# Supplementary Note: Stepwise Redesign of a Minibinder Against Ribose 5-Phosphate Isomerase B

## Starting design and its placement

The target was ribose 5-phosphate isomerase B, an enzyme that interconverts ribose 5-phosphate and ribulose 5-phosphate; the sequence used may be one domain of it. All structures and binding outcomes in this note were computed from models, not measured, so each is a prediction.

Target sequence: MWRQLVIGSDHAGYALKEAVKSVQREMGISALDVGTFNADSVDYPDYACFVAEKVSSGEYEAGILLCGSGVGMSIVANKFPGVRAALCLDEYTAEMSRRHNDANILILAGRQTEAVAMEKIVRTWLVTEFDGGRHGRRLGKIREIEAKQMRGTRTCQN

Starting binder sequence: GEEYSYKLDVIFESPGNAMFLVSAKSKKTGVETHLVLQKKGDTVAFQYEDEIYSAPLSEAEDLIEKLREISELVYRMAKILYRRIQ

In silico complex, binder last:
């Protein structure tokens, strides 16, 4: 089980992020919340960049990102080497993203995920372990793709 | 007193809206403490352990003194962040 997470959202994910933090606290998992801290409009890439870089560098083992649909957070996070970000709209996808893909960033859609569904998704994602075996070999192919595409590493900066 | 190493991260920085993180790691125990500062227009807000402490920028030093009531460490972290936005 994860000991510490880094979590971030844009304004559309803000309310759901606050609910996610309650679930993770109940589970005894610490989280660094990097914002946003209210519903005022912000640019989702600013938060996705920071969270994804912390996971990519290995400073944090896992992260959670939330925006309206989850699509933008997914696009940005997956540009970072070593990040396997999964947009999970239901418990089944959350379980499979962990068991089969060793996802290290959970992405939630703040406008499409009700609190009850979010709780099931988050609890399942946080407790589910990677199955290994053939899935490890497939992850190896993903790492090869990343290595071929990476010309240099960029950190998030303004 | 206990010695800490500090790391300052820029979450993002744009005209009129910037967010910074300071992390303090105890040299003795390795335990990390985090403090986030957001400067948005003429408002500053600190977030510490799910609590938000905000004030107009003109009152930032008074706000930082209030944070001292949490701990001397949080106070020092807040001063590092405030220096970054001046």

The binder was an 86-residue minibinder that met the target mainly through its strands. The target site combined an exposed aromatic, Phe37, in a loop running from Val34 to Val42, with a helical patch containing Asp46, Tyr47, Phe50 and Lys54.

On binder strand 1, Ile11 lay against target Val34 and Phe50, and Phe12 against target Asp46 and Tyr47. Binder Asp9 paired with target Lys54, and binder Lys7 with target Glu59. Binder Met19, Val36, Gln47 and Ile52 surrounded target Phe37, while Leu21 and His34 reached target Leu32. Two further salt bridges joined binder Lys40 to target Asp40, and binder Asp50 to target Lys21 and Arg25.

Each round below was compared with the running best, which at first was this design.

## 1. Tyrosine in place of Ala45

The variant with tyrosine in place of Ala45 was predicted to bind the target worse, and the starting design remained the running best. Ala45, on binder strand 4, had no steady contact with the target. The tyrosine could not be placed reliably in the model, so the contacts do not explain the loss. All that is certain is that a small side chain was exchanged for a large aromatic one.

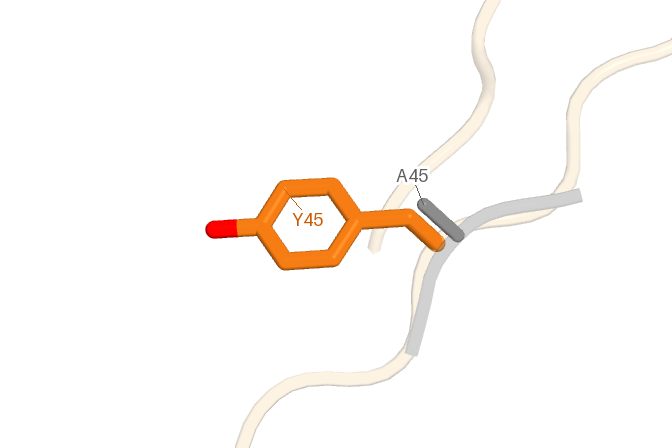
Tyrosine in place of Ala45, with the old side chain in gray and the new one in orange; no target residue, which would be blue, is close enough to be drawn. In every panel, a dashed line is a polar contact in that particular model; a bond that most other predictions lack is treated as absent in the text.

## 2. Methionine in place of Phe12

Methionine in place of Phe12, on strand 1 of the binder, was predicted to weaken binding to the target, and the mutation was not kept. Phe12 had rested against target Asp46 and Tyr47. Methionine kept only the contact with Asp46, although neighboring binder Ile11 picked up contact with Tyr47. A likely reason is the loss of an aromatic ring beside the target's tyrosine, which a flexible, non-aromatic side chain did not replace.

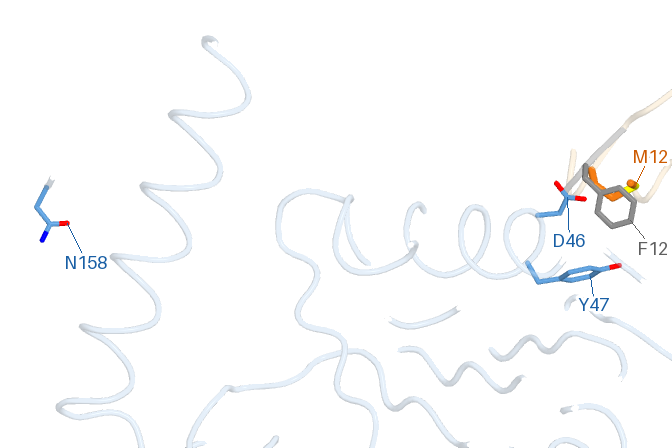
Methionine in place of Phe12, shown with target residues Asp46 and Tyr47.

## 3. Glutamine in place of Lys40

If the binder was edited to carry glutamine in place of Lys40, it was expected to bind the target more strongly, and this variant became the running best. Lys40, on strand 3, had formed a salt bridge with target Asp40. Glutamine gave that up for a hydrogen bond to target Asn38. Elsewhere, binder Gln38 gained a hydrogen bond to target Thr36 and contact with Phe37, and binder Gln47 came to rest against target Asp33. The neutral, polar side chain may simply have suited the polar Asn38, with the gains nearby also contributing.

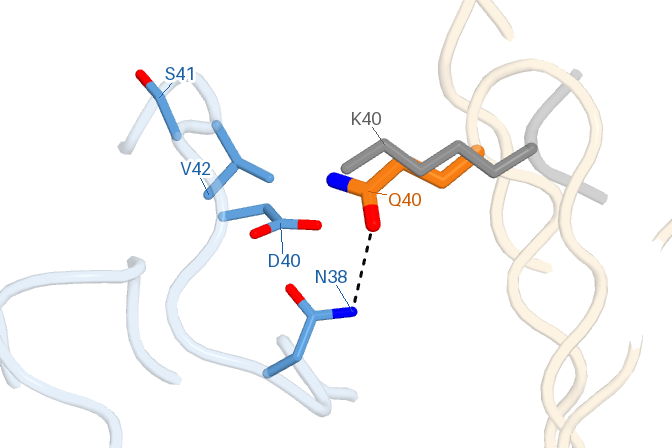
Glutamine in place of Lys40, shown with target residues Asn38, Asp40, Ser41 and Val42.

## 4. Asparagine in place of Gln40

The variant with asparagine in place of Gln40 was predicted to bind the target far worse, so glutamine stayed. The hydrogen bond from Gln40 to target Asn38 disappeared, and the new residue held no steady contact with the target. Asparagine carries the same amide group on a shorter side chain, so the probable cause was reach, not polarity.

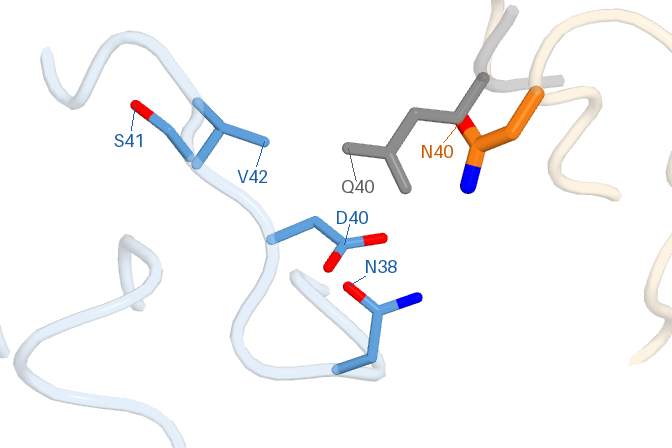
Asparagine in place of Gln40, shown with target residues Asn38, Asp40, Ser41 and Val42.

## 5. Asparagine in place of Gln47

Asparagine in place of Gln47, on strand 4 of the binder, was predicted to leave binding to the target about as it was, and the running best did not change. Gln47 had hydrogen-bonded to target Lys21 and Asp33, including the backbone of Asp33, and had lain against Asp33 and Phe37. The shorter asparagine kept only the contact with Phe37. That so many polar contacts could go at little predicted cost suggests that they contributed little here.

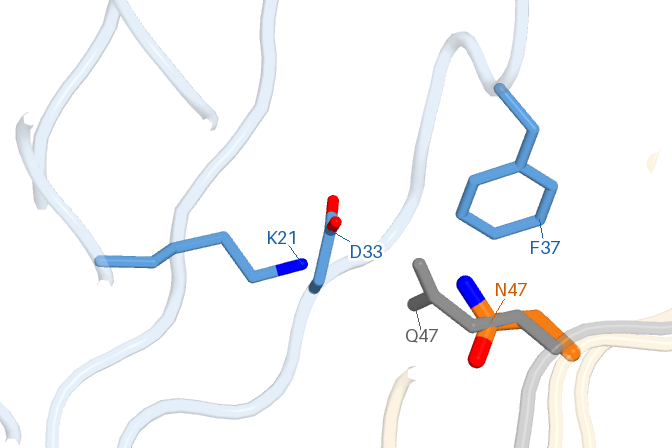
Asparagine in place of Gln47, shown with target residues Lys21, Asp33 and Phe37.

## 6. Serine in place of Ala18, arginine in place of Gln40 and leucine in place of Ile52

If the binder was edited with these three mutations together, it was expected to bind the target about as strongly, and the running best was retained. Residue 18, on strand 2, had no steady target contact before or after. Arginine at position 40 exchanged the hydrogen bond to target Asn38 for one to the backbone of Ser41. Leucine at position 52, on strand 5, stayed against target Phe37, as isoleucine had. Binder Gln38 lost its contacts with target Thr36 and Phe37, and Gln47 lost Asp33. Gains and losses may have offset one another, but the combination cannot show which mutation did what.

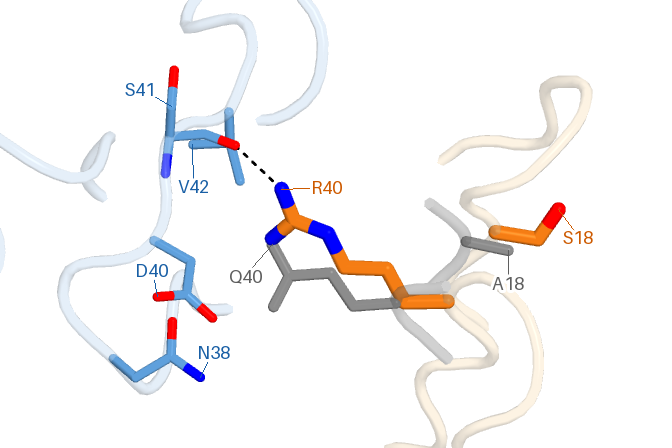
Arginine in place of Gln40 and serine in place of Ala18, shown with target residues Asn38, Asp40, Ser41 and Val42.

## 7. Arginine in place of Lys7, glutamic acid in place of Asp9 and tyrosine in place of Ala45

The variant with all three mutations was predicted to bind the target better, and it became the running best. Arginine at position 7 kept the salt bridge with target Glu59, and still sat near the like-charged Lys54. Glutamic acid at position 9 kept the salt bridge with target Lys54 but lost contact with Phe50. The clearest gain was at position 45, where alanine had made only marginal contact with target Phe37: tyrosine lay against Phe37 and Asn38 and hydrogen-bonded to Asn38. Its ring and hydroxyl group may have suited that pair. Even so, the same tyrosine had been predicted to weaken the starting design, which still had Lys40, and the three mutations were not separated here, so none can be given the credit.

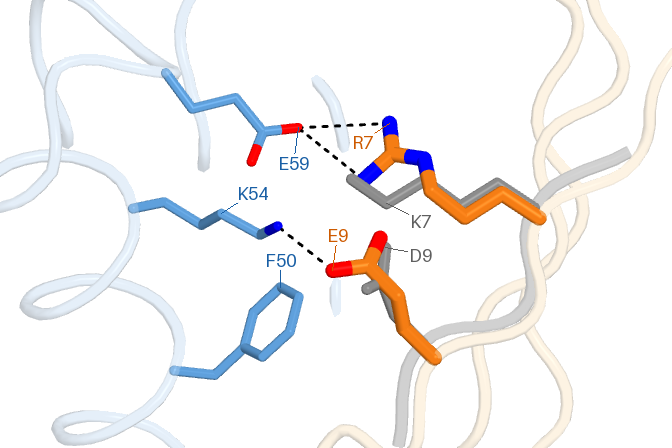
Glutamic acid in place of Asp9 and arginine in place of Lys7, shown with target residues Phe50, Lys54 and Glu59.

## 8. Tryptophan in place of Glu9

Tryptophan in place of Glu9, on strand 1 of the binder, was predicted to weaken binding to the target by a large margin, and it was dropped. Glu9 had formed a salt bridge with target Lys54, while sitting near the like-charged Glu59. The tryptophan could not be positioned with confidence, so its own contacts are unknown. An uncharged side chain cannot form that salt bridge, however, and this is the likeliest reason for the loss.

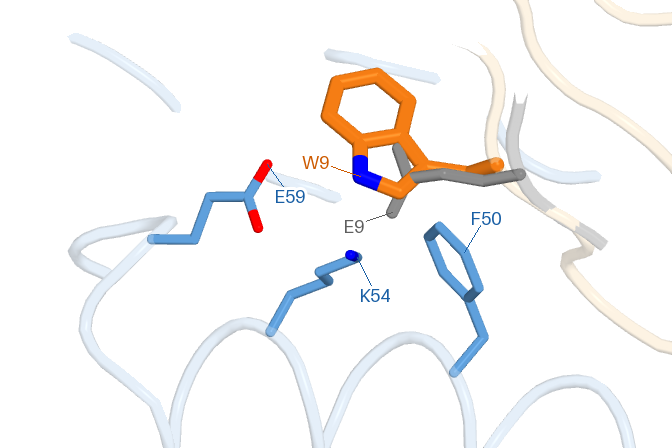
Tryptophan in place of Glu9, shown with target residues Phe50, Lys54 and Glu59.

## 9. Valine in place of Ile11

If the binder was edited to carry valine in place of Ile11, it was expected to bind the target less strongly, and isoleucine was kept. Ile11 had touched both target Val34 and Phe50, whereas valine held only Phe50. Binder Met19 moved into contact with Val34, which evidently did not make up the difference. The smaller side chain probably left this greasy patch less well filled.

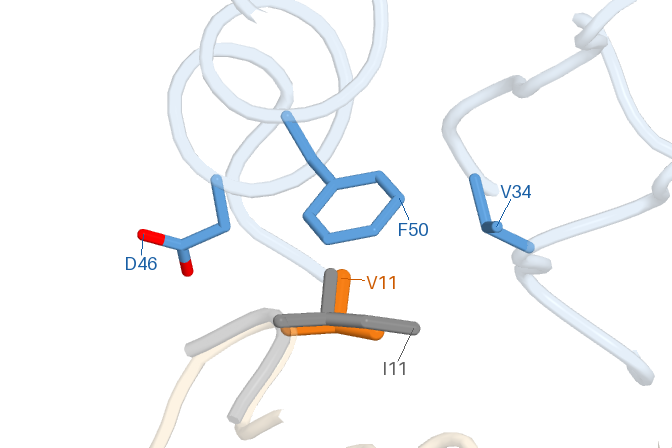
Valine in place of Ile11, shown with target residues Val34, Asp46 and Phe50.

## 10. Valine in place of Ile11, phenylalanine in place of Gln38 and methionine in place of Gln47

The variant with these three mutations was predicted to bind the target far worse, and the running best stood. None of the new side chains could be placed reliably. In the running best, Gln38 had hydrogen-bonded to target Thr36, Tyr47 and the backbone of Phe37, while Gln47 had lain against Phe37. Valine at position 11 had been unfavorable by itself, though by less. Replacing two polar side chains with greasy ones may have added to the harm, but their shares cannot be separated.

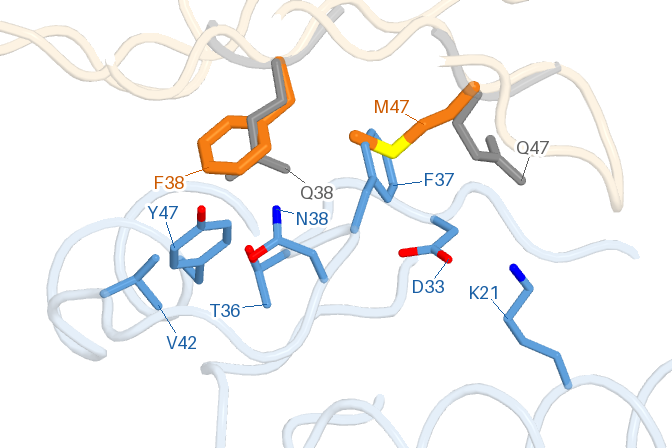
Phenylalanine in place of Gln38 and methionine in place of Gln47, laid onto the earlier design's pose and shown with target residues including Asp33, Thr36, Phe37 and Tyr47.

## 11. Leucine in place of Ile52

Leucine in place of Ile52, on strand 5 of the binder, was predicted to strengthen binding to the target, and it was carried forward as the running best. Both side chains lay against target Phe37, so the direct contact hardly changed. Binder Leu21 also gained contact with target Phe50. Leucine has the same size and greasiness as isoleucine but a different branching, which may have allowed a slightly better fit around Phe37.

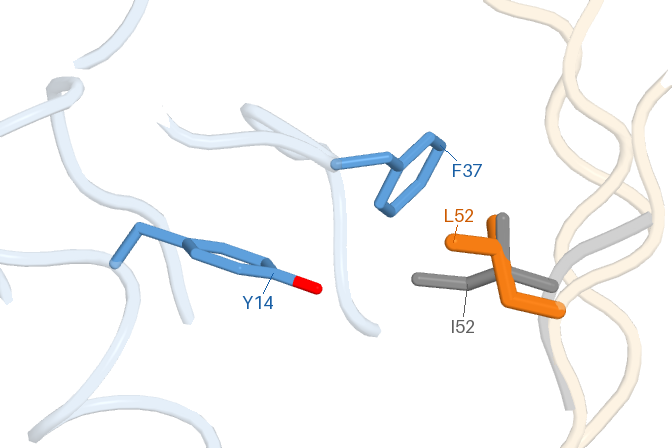
Leucine in place of Ile52, shown with target residues Tyr14 and Phe37.

## 12. Glutamic acid in place of Lys79

If the binder was edited to carry glutamic acid in place of Lys79, it was expected to bind the target about as strongly, and the running best was unchanged. This residue, on helix 2, had no steady contact with the target before or after. Even a reversal of charge would be expected to matter little there.

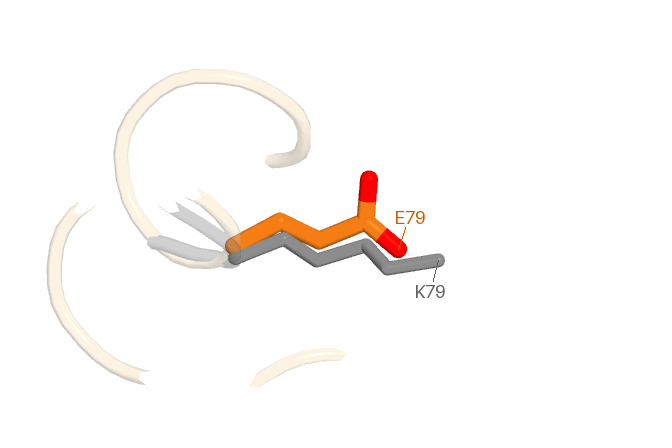
Glutamic acid in place of Lys79, with no target residue close enough to be drawn.

## 13. Leucine in place of Val22

The variant with leucine in place of Val22 was predicted to bind the target far worse, and it was rejected. Neither side chain, on strand 2, touched the target steadily. The changes lay elsewhere: binder Asn17 lost its hydrogen bond to target Tyr47, and binder Gln38 lost those to Thr36 and Tyr47. New contacts from binder Glu9 to target Phe50 and from Gln40 to Asp40 did not compensate. The added bulk may have disturbed the neighboring residues.

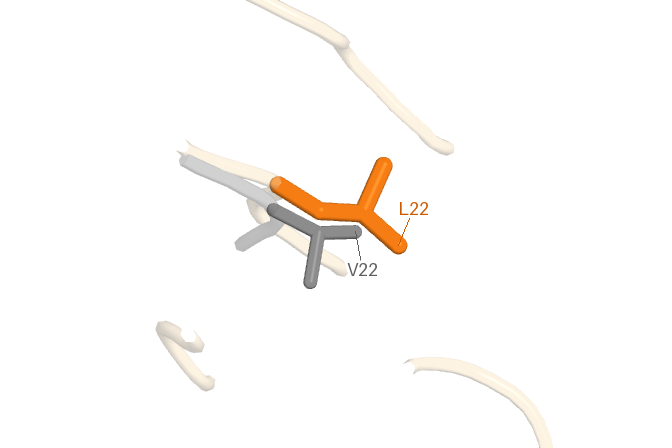
Leucine in place of Val22, with no target residue close enough to be drawn.

## 14. Leucine in place of Gln47

Leucine in place of Gln47, on strand 4 of the binder, was predicted to weaken binding to the target greatly, and glutamine remained. The contacts alone do not explain this: leucine still lay against target Phe37 and added Asp33, while binder Asp50 gained a salt bridge with target Lys21. One plausible cause is a greasy side chain placed beside the charged Asp33, since polar asparagine had been tolerated at this position in an earlier background.

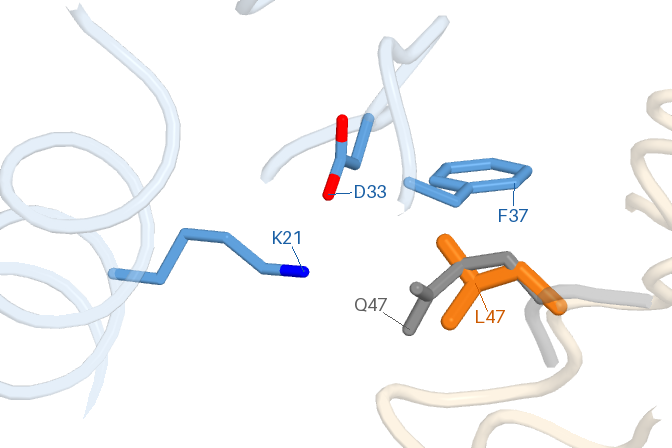
Leucine in place of Gln47, shown with target residues Lys21, Asp33 and Phe37.

## 15. Alanine in place of Met19

If the binder was edited to carry alanine in place of Met19, it was expected to bind the target less strongly, and methionine was kept. Met19, on strand 2, had lain against target Phe37 and Tyr47, and alanine reached neither. Binder Asn17 also lost its hydrogen bond to Tyr47, while Gln40 gained one to the backbone of Ser41. The side chain was probably too small to cover the two aromatics.

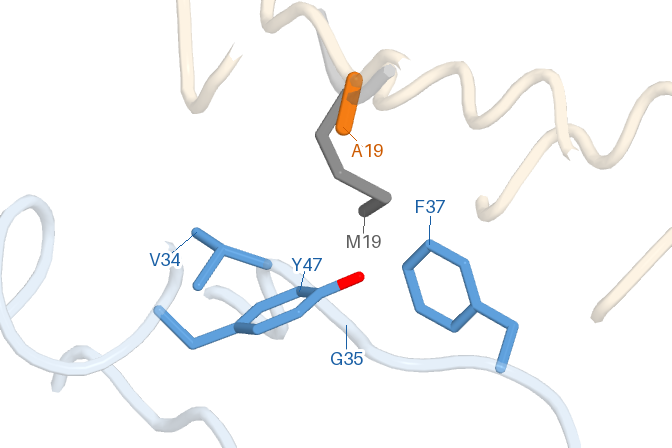
Alanine in place of Met19, shown with target residues Val34, Gly35, Phe37 and Tyr47.

## The final design

The overall best was the design from round 11. It differed from the start by arginine at position 7, glutamic acid at 9, glutamine at 40, tyrosine at 45 and leucine at 52, and was predicted to bind far better than the starting design.

Final binder sequence: GEEYSYRLEVIFESPGNAMFLVSAKSKKTGVETHLVLQKQGDTVYFQYEDELYSAPLSEAEDLIEKLREISELVYRMAKILYRRIQ

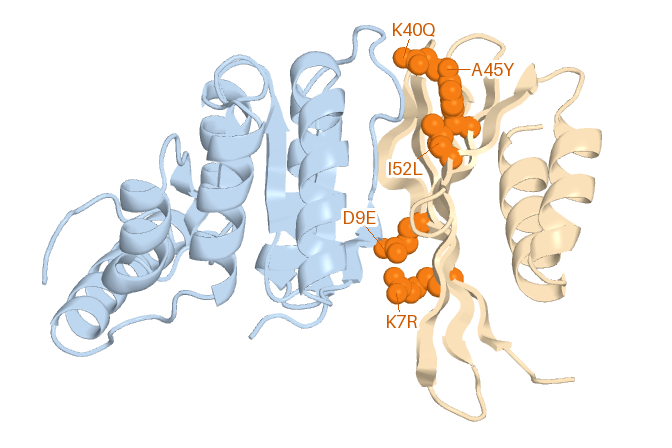
The whole final complex, with the target in pale blue, the binder in pale orange and the side chains that differ from the start as orange spheres.

## What this target wants from a binder

The predictions favored a greasy surface around target Phe37, Tyr47 and Phe50, framed by matched charges and well-sized polar groups. Binder position 11 favored isoleucine over the smaller valine, position 12 favored aromatic phenylalanine over methionine, and position 19 needed the length of methionine, not alanine. At position 52, leucine was preferred to isoleucine when tested alone.

Position 9 favored an acid facing target Lys54, and tryptophan there was strongly disfavored. Position 7 held a base facing target Glu59. Whether arginine and glutamic acid improve on the original lysine and aspartic acid was never isolated.

Position 40 favored glutamine, which reached target Asn38. Lysine was weaker and asparagine much weaker, while arginine was tried only in company. Position 47 accepted glutamine or asparagine but not leucine. Tyrosine at position 45 made good contacts in the final design, yet its benefit remains uncertain, since it looked unfavorable alone in the starting design.

The predictions also advised against enlarging Val22, even though it does not touch the target, whereas position 79 appeared free to vary.